Mutating a nanobody against a Pasteurellaceae RelE-like protein

The target is a Pasteurellaceae protein annotated as an addiction module antitoxin/putative RelE toxin-like protein.

Target sequence: MLQLSPTNAYKRDFKKIASELMASAEYIEVMYCLMHQLPLAEKYKDHPLQGELQGFRDCHIKPDLVLIYAVENNLLRLVRLGSHSELFG

Starting nanobody, numbered sequentially: QVQLQESGGGLVQAGGSLRLSCAASGRTSSASADAWFRQTPGKEREFVAAILLSSGRPLYADSVKGRLTISRGNAKNTVSLQMNVLKPDDTAVYYCAAIFMNEVFIDIYWGQGTQVTVSS

All structures and outcomes here come from model predictions, not from experiments.

1. What happens when the starting nanobody, our template, takes R57K, L59W and I106V? In CDR2, Arg57 forms a salt bridge with target Glu26, and Leu59 touches target Ala25 and Glu26; in CDR3, Ile106 meets target Met31. The mutant is a poorer predicted binder. The model cannot place it reliably, and no single mutation can be blamed.

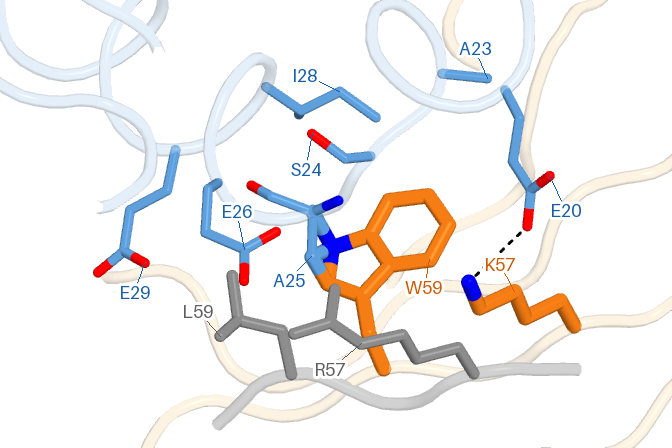
L59W and R57K near target Ala25 and Glu26, with old side chains gray, new ones orange and target residues blue. These views use one predicted model apiece and draw its polar contacts as dashes; a bond that most other predictions lack is treated as absent in the text.

2. How does M101R fare in CDR3, where Met101 lies against target Tyr27 and Ile28? Predicted binding is reduced. No dependable pose emerges, but a charge is probably unwelcome beside these hydrophobic helix residues.

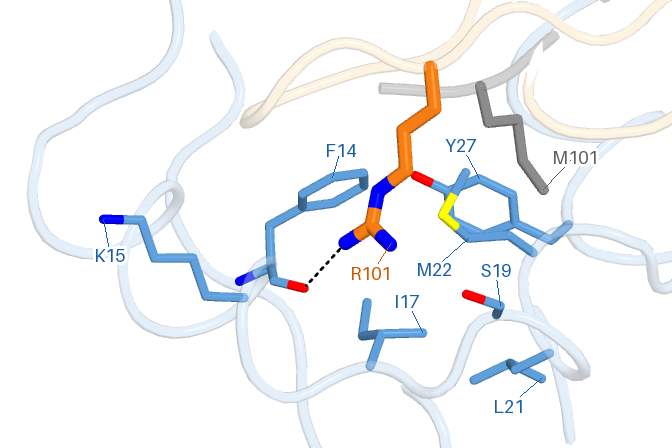
M101R with target Leu21, Met22 and Tyr27.

3. What about L52V, R57K and E103V together? Leu52 in CDR2 covers target Ala23, Ser24 and Ala25, Arg57 pairs with target Glu26, and Glu103 in CDR3 touches target Phe14. Predicted binding is essentially unchanged, and the template stays. Val52 keeps only Ala23 and Lys57 has no steady partner, while Val103 reaches target Tyr10, Lys11 and Phe14. Gains may offset losses, or the salt bridge may matter little.

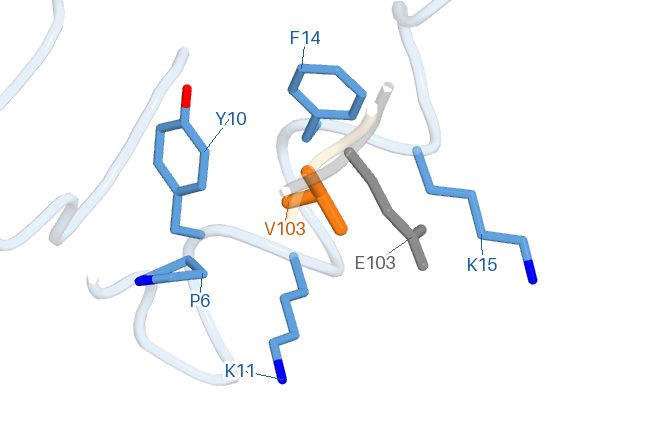
E103V beside target Tyr10, Lys11 and Phe14.

4. What does I99K do in CDR3, where Ile99 rests on target Ile28? By the model, this mutant is far less likely to bind. Its placement is uncertain, but pushing a charge into a contact between two isoleucines plausibly means shedding water with nothing gained in return.

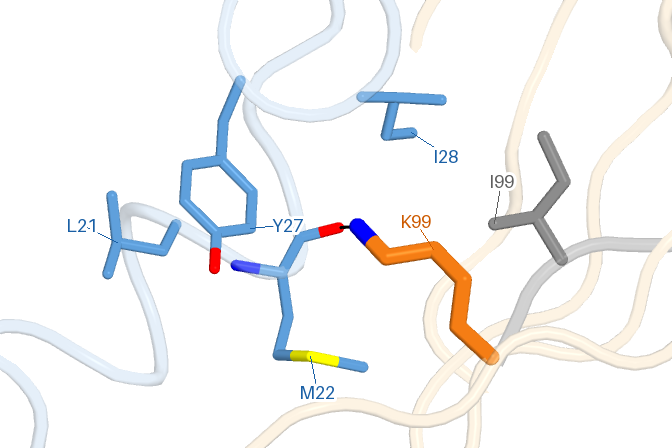
I99K near target Tyr27 and Ile28.

5. How do R57F, L59Y and M101E work as a set? They replace the nanobody's salt bridge to target Glu26, its leucine on Ala25 and Glu26, and its methionine on Tyr27 and Ile28. The combination is expected to hurt, and it yields no convincing complex. A charge at 101 is again a suspect, though either new ring could contribute.

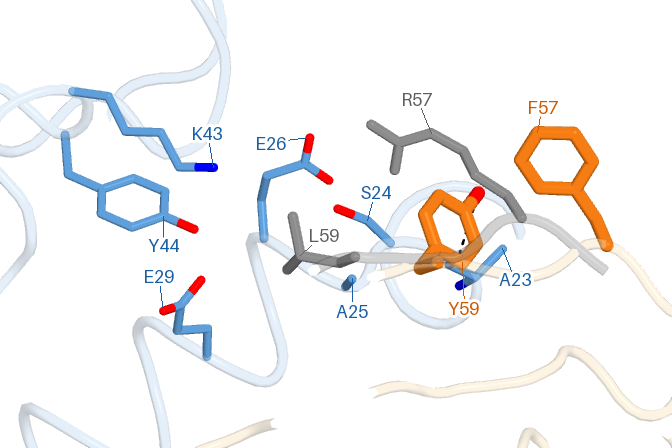
L59Y and R57F around target Ala23, Ala25 and Glu26.

6. What comes of L52Y, which changes the CDR2 leucine lying across target Ala23 to Ala25? The result is a poorer predicted binder. With no trustworthy pose to inspect, one guess is that these small target residues offer no cavity for a ring.

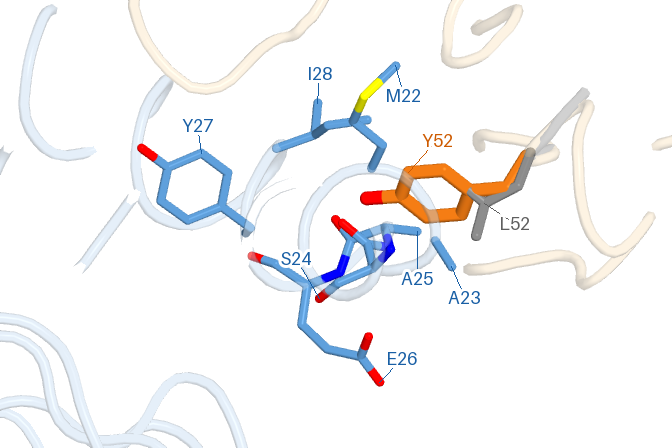
L52Y, laid onto the earlier design's pose, near target Ala23, Ser24 and Ala25.

7. And S54G with V104L and I106E? Ser54 in CDR2 grazes target Met22 and Ala23, Val104 in CDR3 brushes target Leu4, and Ile106 sits on target Met31. Predicted binding drops, and the model settles on no clear arrangement. A carboxylate facing methionine seems the likeliest problem, but its effect is not isolated.

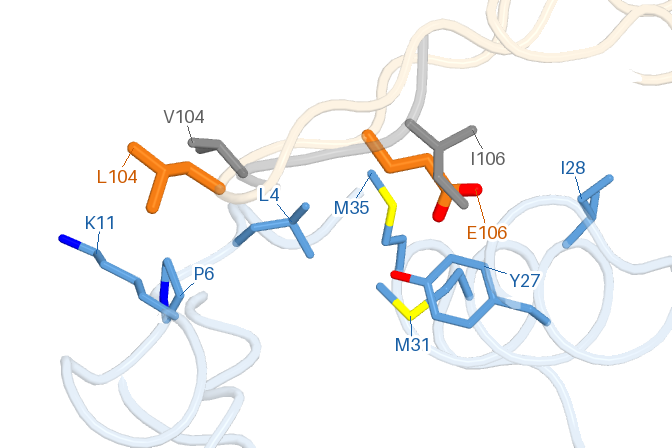
I106E and V104L with target Leu4, Tyr27 and Met31.

8. Does F105I make a difference, given that Phe105 in CDR3 only skims target Leu4? Predicted binding holds level, so the template is retained. Ile105 is just as marginal, while nanobody Val104 picks up target Tyr10 and Phe14 as Glu103 loses Phe14. The ring at 105 seems to contribute little.

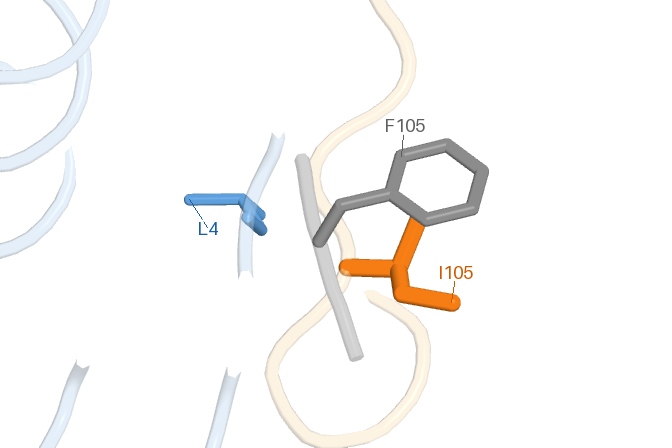
F105I beside target Leu4.

9. What follows from L59R, I99P and I108F? Nanobody Leu59 contacts target Ala25 and Glu26, while CDR3's Ile99 and Ile108 contact target Ile28 and Tyr32, respectively. The model rates this mutant less likely to bind and cannot position it with confidence. Proline may distort the base of CDR3, although all three mutations disturb existing packing.

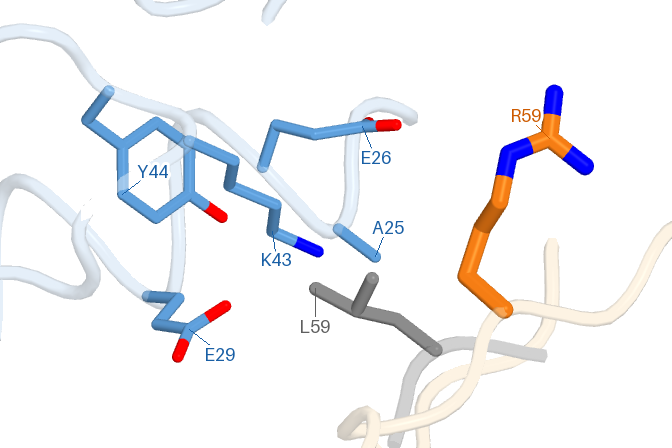
L59R near target Ala25, Glu26 and Glu29.

10. How about S32A in CDR1, where Ser32 lightly touches target Met22? Predicted binding stays about the same, as does the template. Alanine makes equally faint contact, suggesting the hydroxyl does little. Elsewhere, nanobody Arg57 comes near the like-charged target Lys62, with no evident net cost.

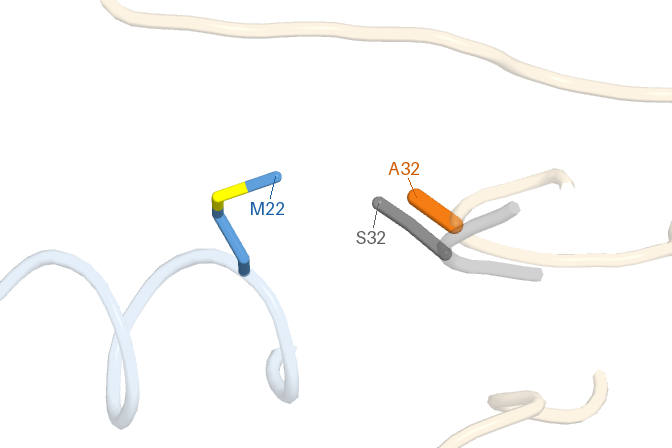
S32A next to target Met22.

11. What if I99S replaces the nanobody isoleucine that meets target Ile28? This is expected to hurt. No reliable pose is found, but since lysine also fares badly, the likely lesson is that this position needs nonpolar packing.

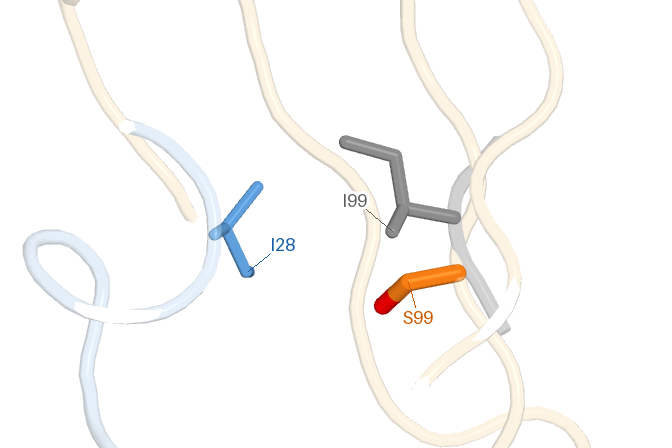
I99S facing target Ile28.

12. Where do A33P, L52I and I99V lead? Ala33 in CDR1 just reaches target Ile28, Leu52 spans target Ala23 to Ala25, and Ile99 also meets Ile28. Predicted binding is sharply reduced, leaving no well-defined complex. Two swaps are conservative, so suspicion falls on proline's backbone constraint, though no mutant tests it alone.

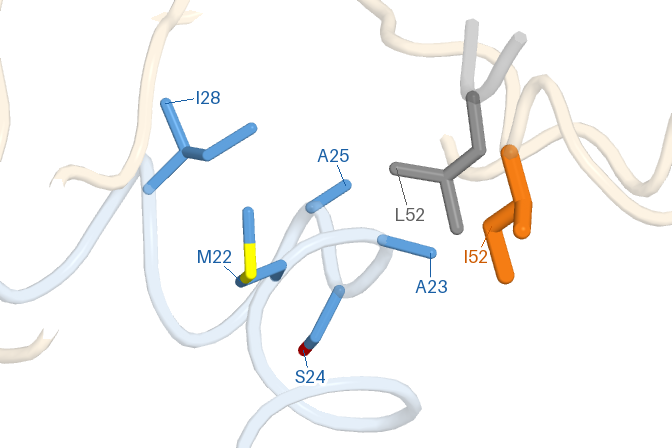
L52I near target Ala23, Ser24 and Ala25.

13. What is the effect of V104Y, at the CDR3 valine that brushes target Leu4? The mutant is a better predicted binder and becomes the template. Tyr104 lies against target Pro6, Tyr10, Lys11 and Phe14, while nanobody Glu103 gives up Phe14. The ring probably covers an aromatic patch that valine leaves underused.

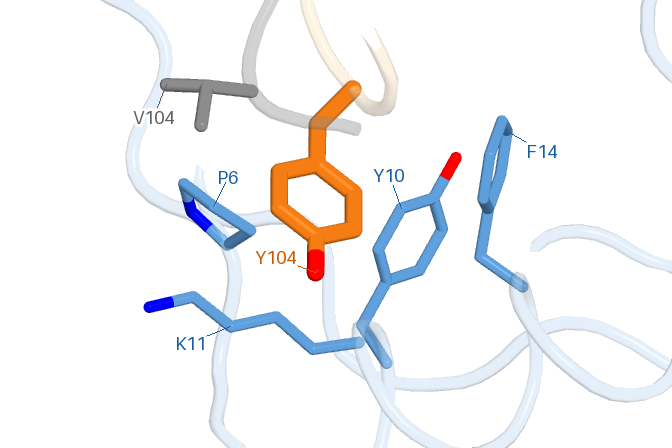
V104Y with target Pro6, Tyr10, Lys11 and Phe14.

14. How does this template respond to I106F, when its Ile106 touches target Tyr27 and Met31? Predicted binding is greatly improved, and the mutation is carried forward. Phe106 adds target Ile28 and Tyr32, apparently filling more of the hydrophobic helix face. The pose also shifts: framework Phe47 gains target Ala25 and Ile28, and Leu52 trades target Ser24 for Met22. Nanobody Leu59 leaves target Glu26, and framework Arg45 loses its backbone hydrogen bond to target Tyr32.

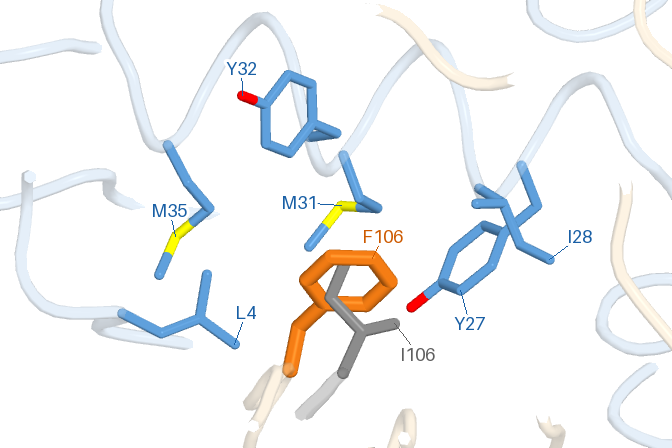
I106F among target Tyr27, Ile28, Met31 and Tyr32.

15. What does R57K do alone, now that nanobody Arg57 rests on target Ala23? There is no real change in predicted binding, and the template keeps arginine. Lys57 only grazes Ala23, and nanobody Arg45 regains its hydrogen bond. As in mutant 3, arginine appears replaceable here.

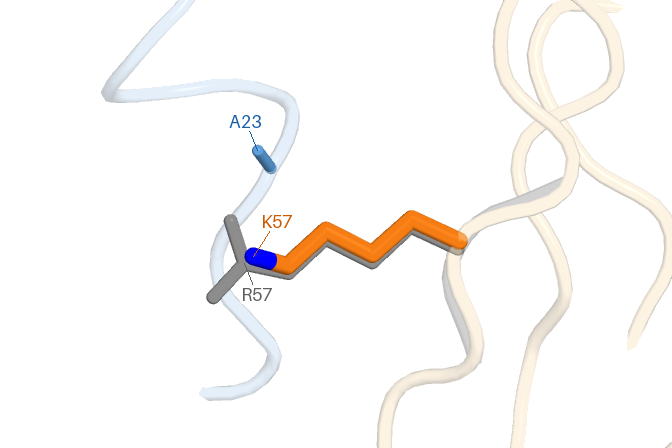
R57K beside target Ala23.

16. How does L52F fare, with nanobody Leu52 now on target Met22 and Ala23? It is a much poorer predicted binder. Phe52 keeps both and adds target Ser24 and Ile28, while nanobody Phe106 exchanges target Tyr32 for Met35. The extra contacts do not explain the decline, but together with L52Y it suggests that a ring here disturbs the fit.

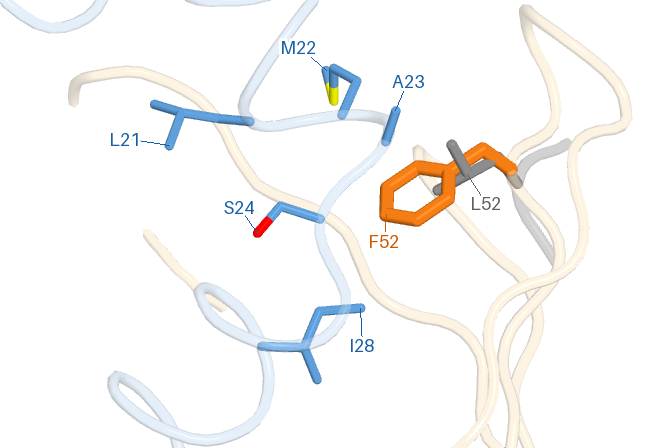
L52F with target Met22, Ala23, Ser24 and Ile28.

17. What do S32N, A33Y and M101A do together? Nanobody Ser32 skims target Met22, Ala33 has no steady partner, and Met101 touches target Met22, Tyr27 and Ile28. The set is expected to help, and it enters the template. Asn32 packs against Met22, Tyr33 covers Met22 and Ile28 and hydrogen-bonds to the Met22 backbone, and Ala101 keeps only Tyr27. Nanobody Arg45 recovers its hydrogen bond, while Leu52 loses target Met22, Ile99 loses Ile28 and Phe106 loses Tyr32. Shrinking 101 may make room for the tyrosine, but the credit belongs to the group.

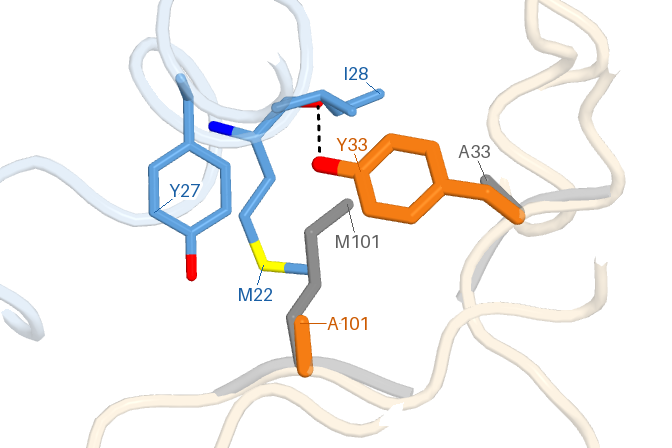
M101A and A33Y around target Met22, Tyr27 and Ile28.

Mutant 17 is the best design overall. It carries S32N, A33Y, M101A, V104Y and I106F, has a confidently modelled interface, and is a far better predicted binder than the start.

Final nanobody: QVQLQESGGGLVQAGGSLRLSCAASGRTSSANYDAWFRQTPGKEREFVAAILLSSGRPLYADSVKGRLTISRGNAKNTVSLQMNVLKPDDTAVYYCAAIFANEYFFDIYWGQGTQVTVSS

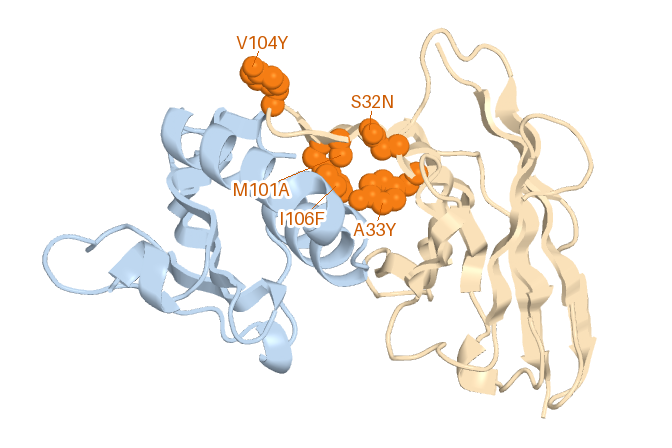
The final complex, with the target pale blue, the nanobody pale orange and side chains that differ from the start as orange spheres.

So what does this target want? The predictions favor hydrophobic coverage of its helical surface at Met22, Tyr27, Ile28, Met31 and Tyr32. On the nanobody, that means phenylalanine at 106, the largest gain, and tyrosine at 33 together with Asn32 and Ala101. Tyrosine is also favored at 104, although in the final pose it holds only target Lys11, while nanobody Glu103 touches target Phe14 and forms a salt bridge with Lys15.

The framework shares the work, though it is never mutated. Its Phe37 and Trp110 join CDR3's Ile108 on target Tyr32, Phe47 covers target Ala25, Ile28 and Glu29, and Asp62 pairs with target Lys43.

The predictions argue against aromatic rings at nanobody position 52, lysine or serine in place of Ile99, and arginine at 101. Glutamate at 101 or 106 and proline at 33 or 99 are doubtful too, but appear only in combinations. The mild swaps S32A, R57K and F105I make little predicted difference.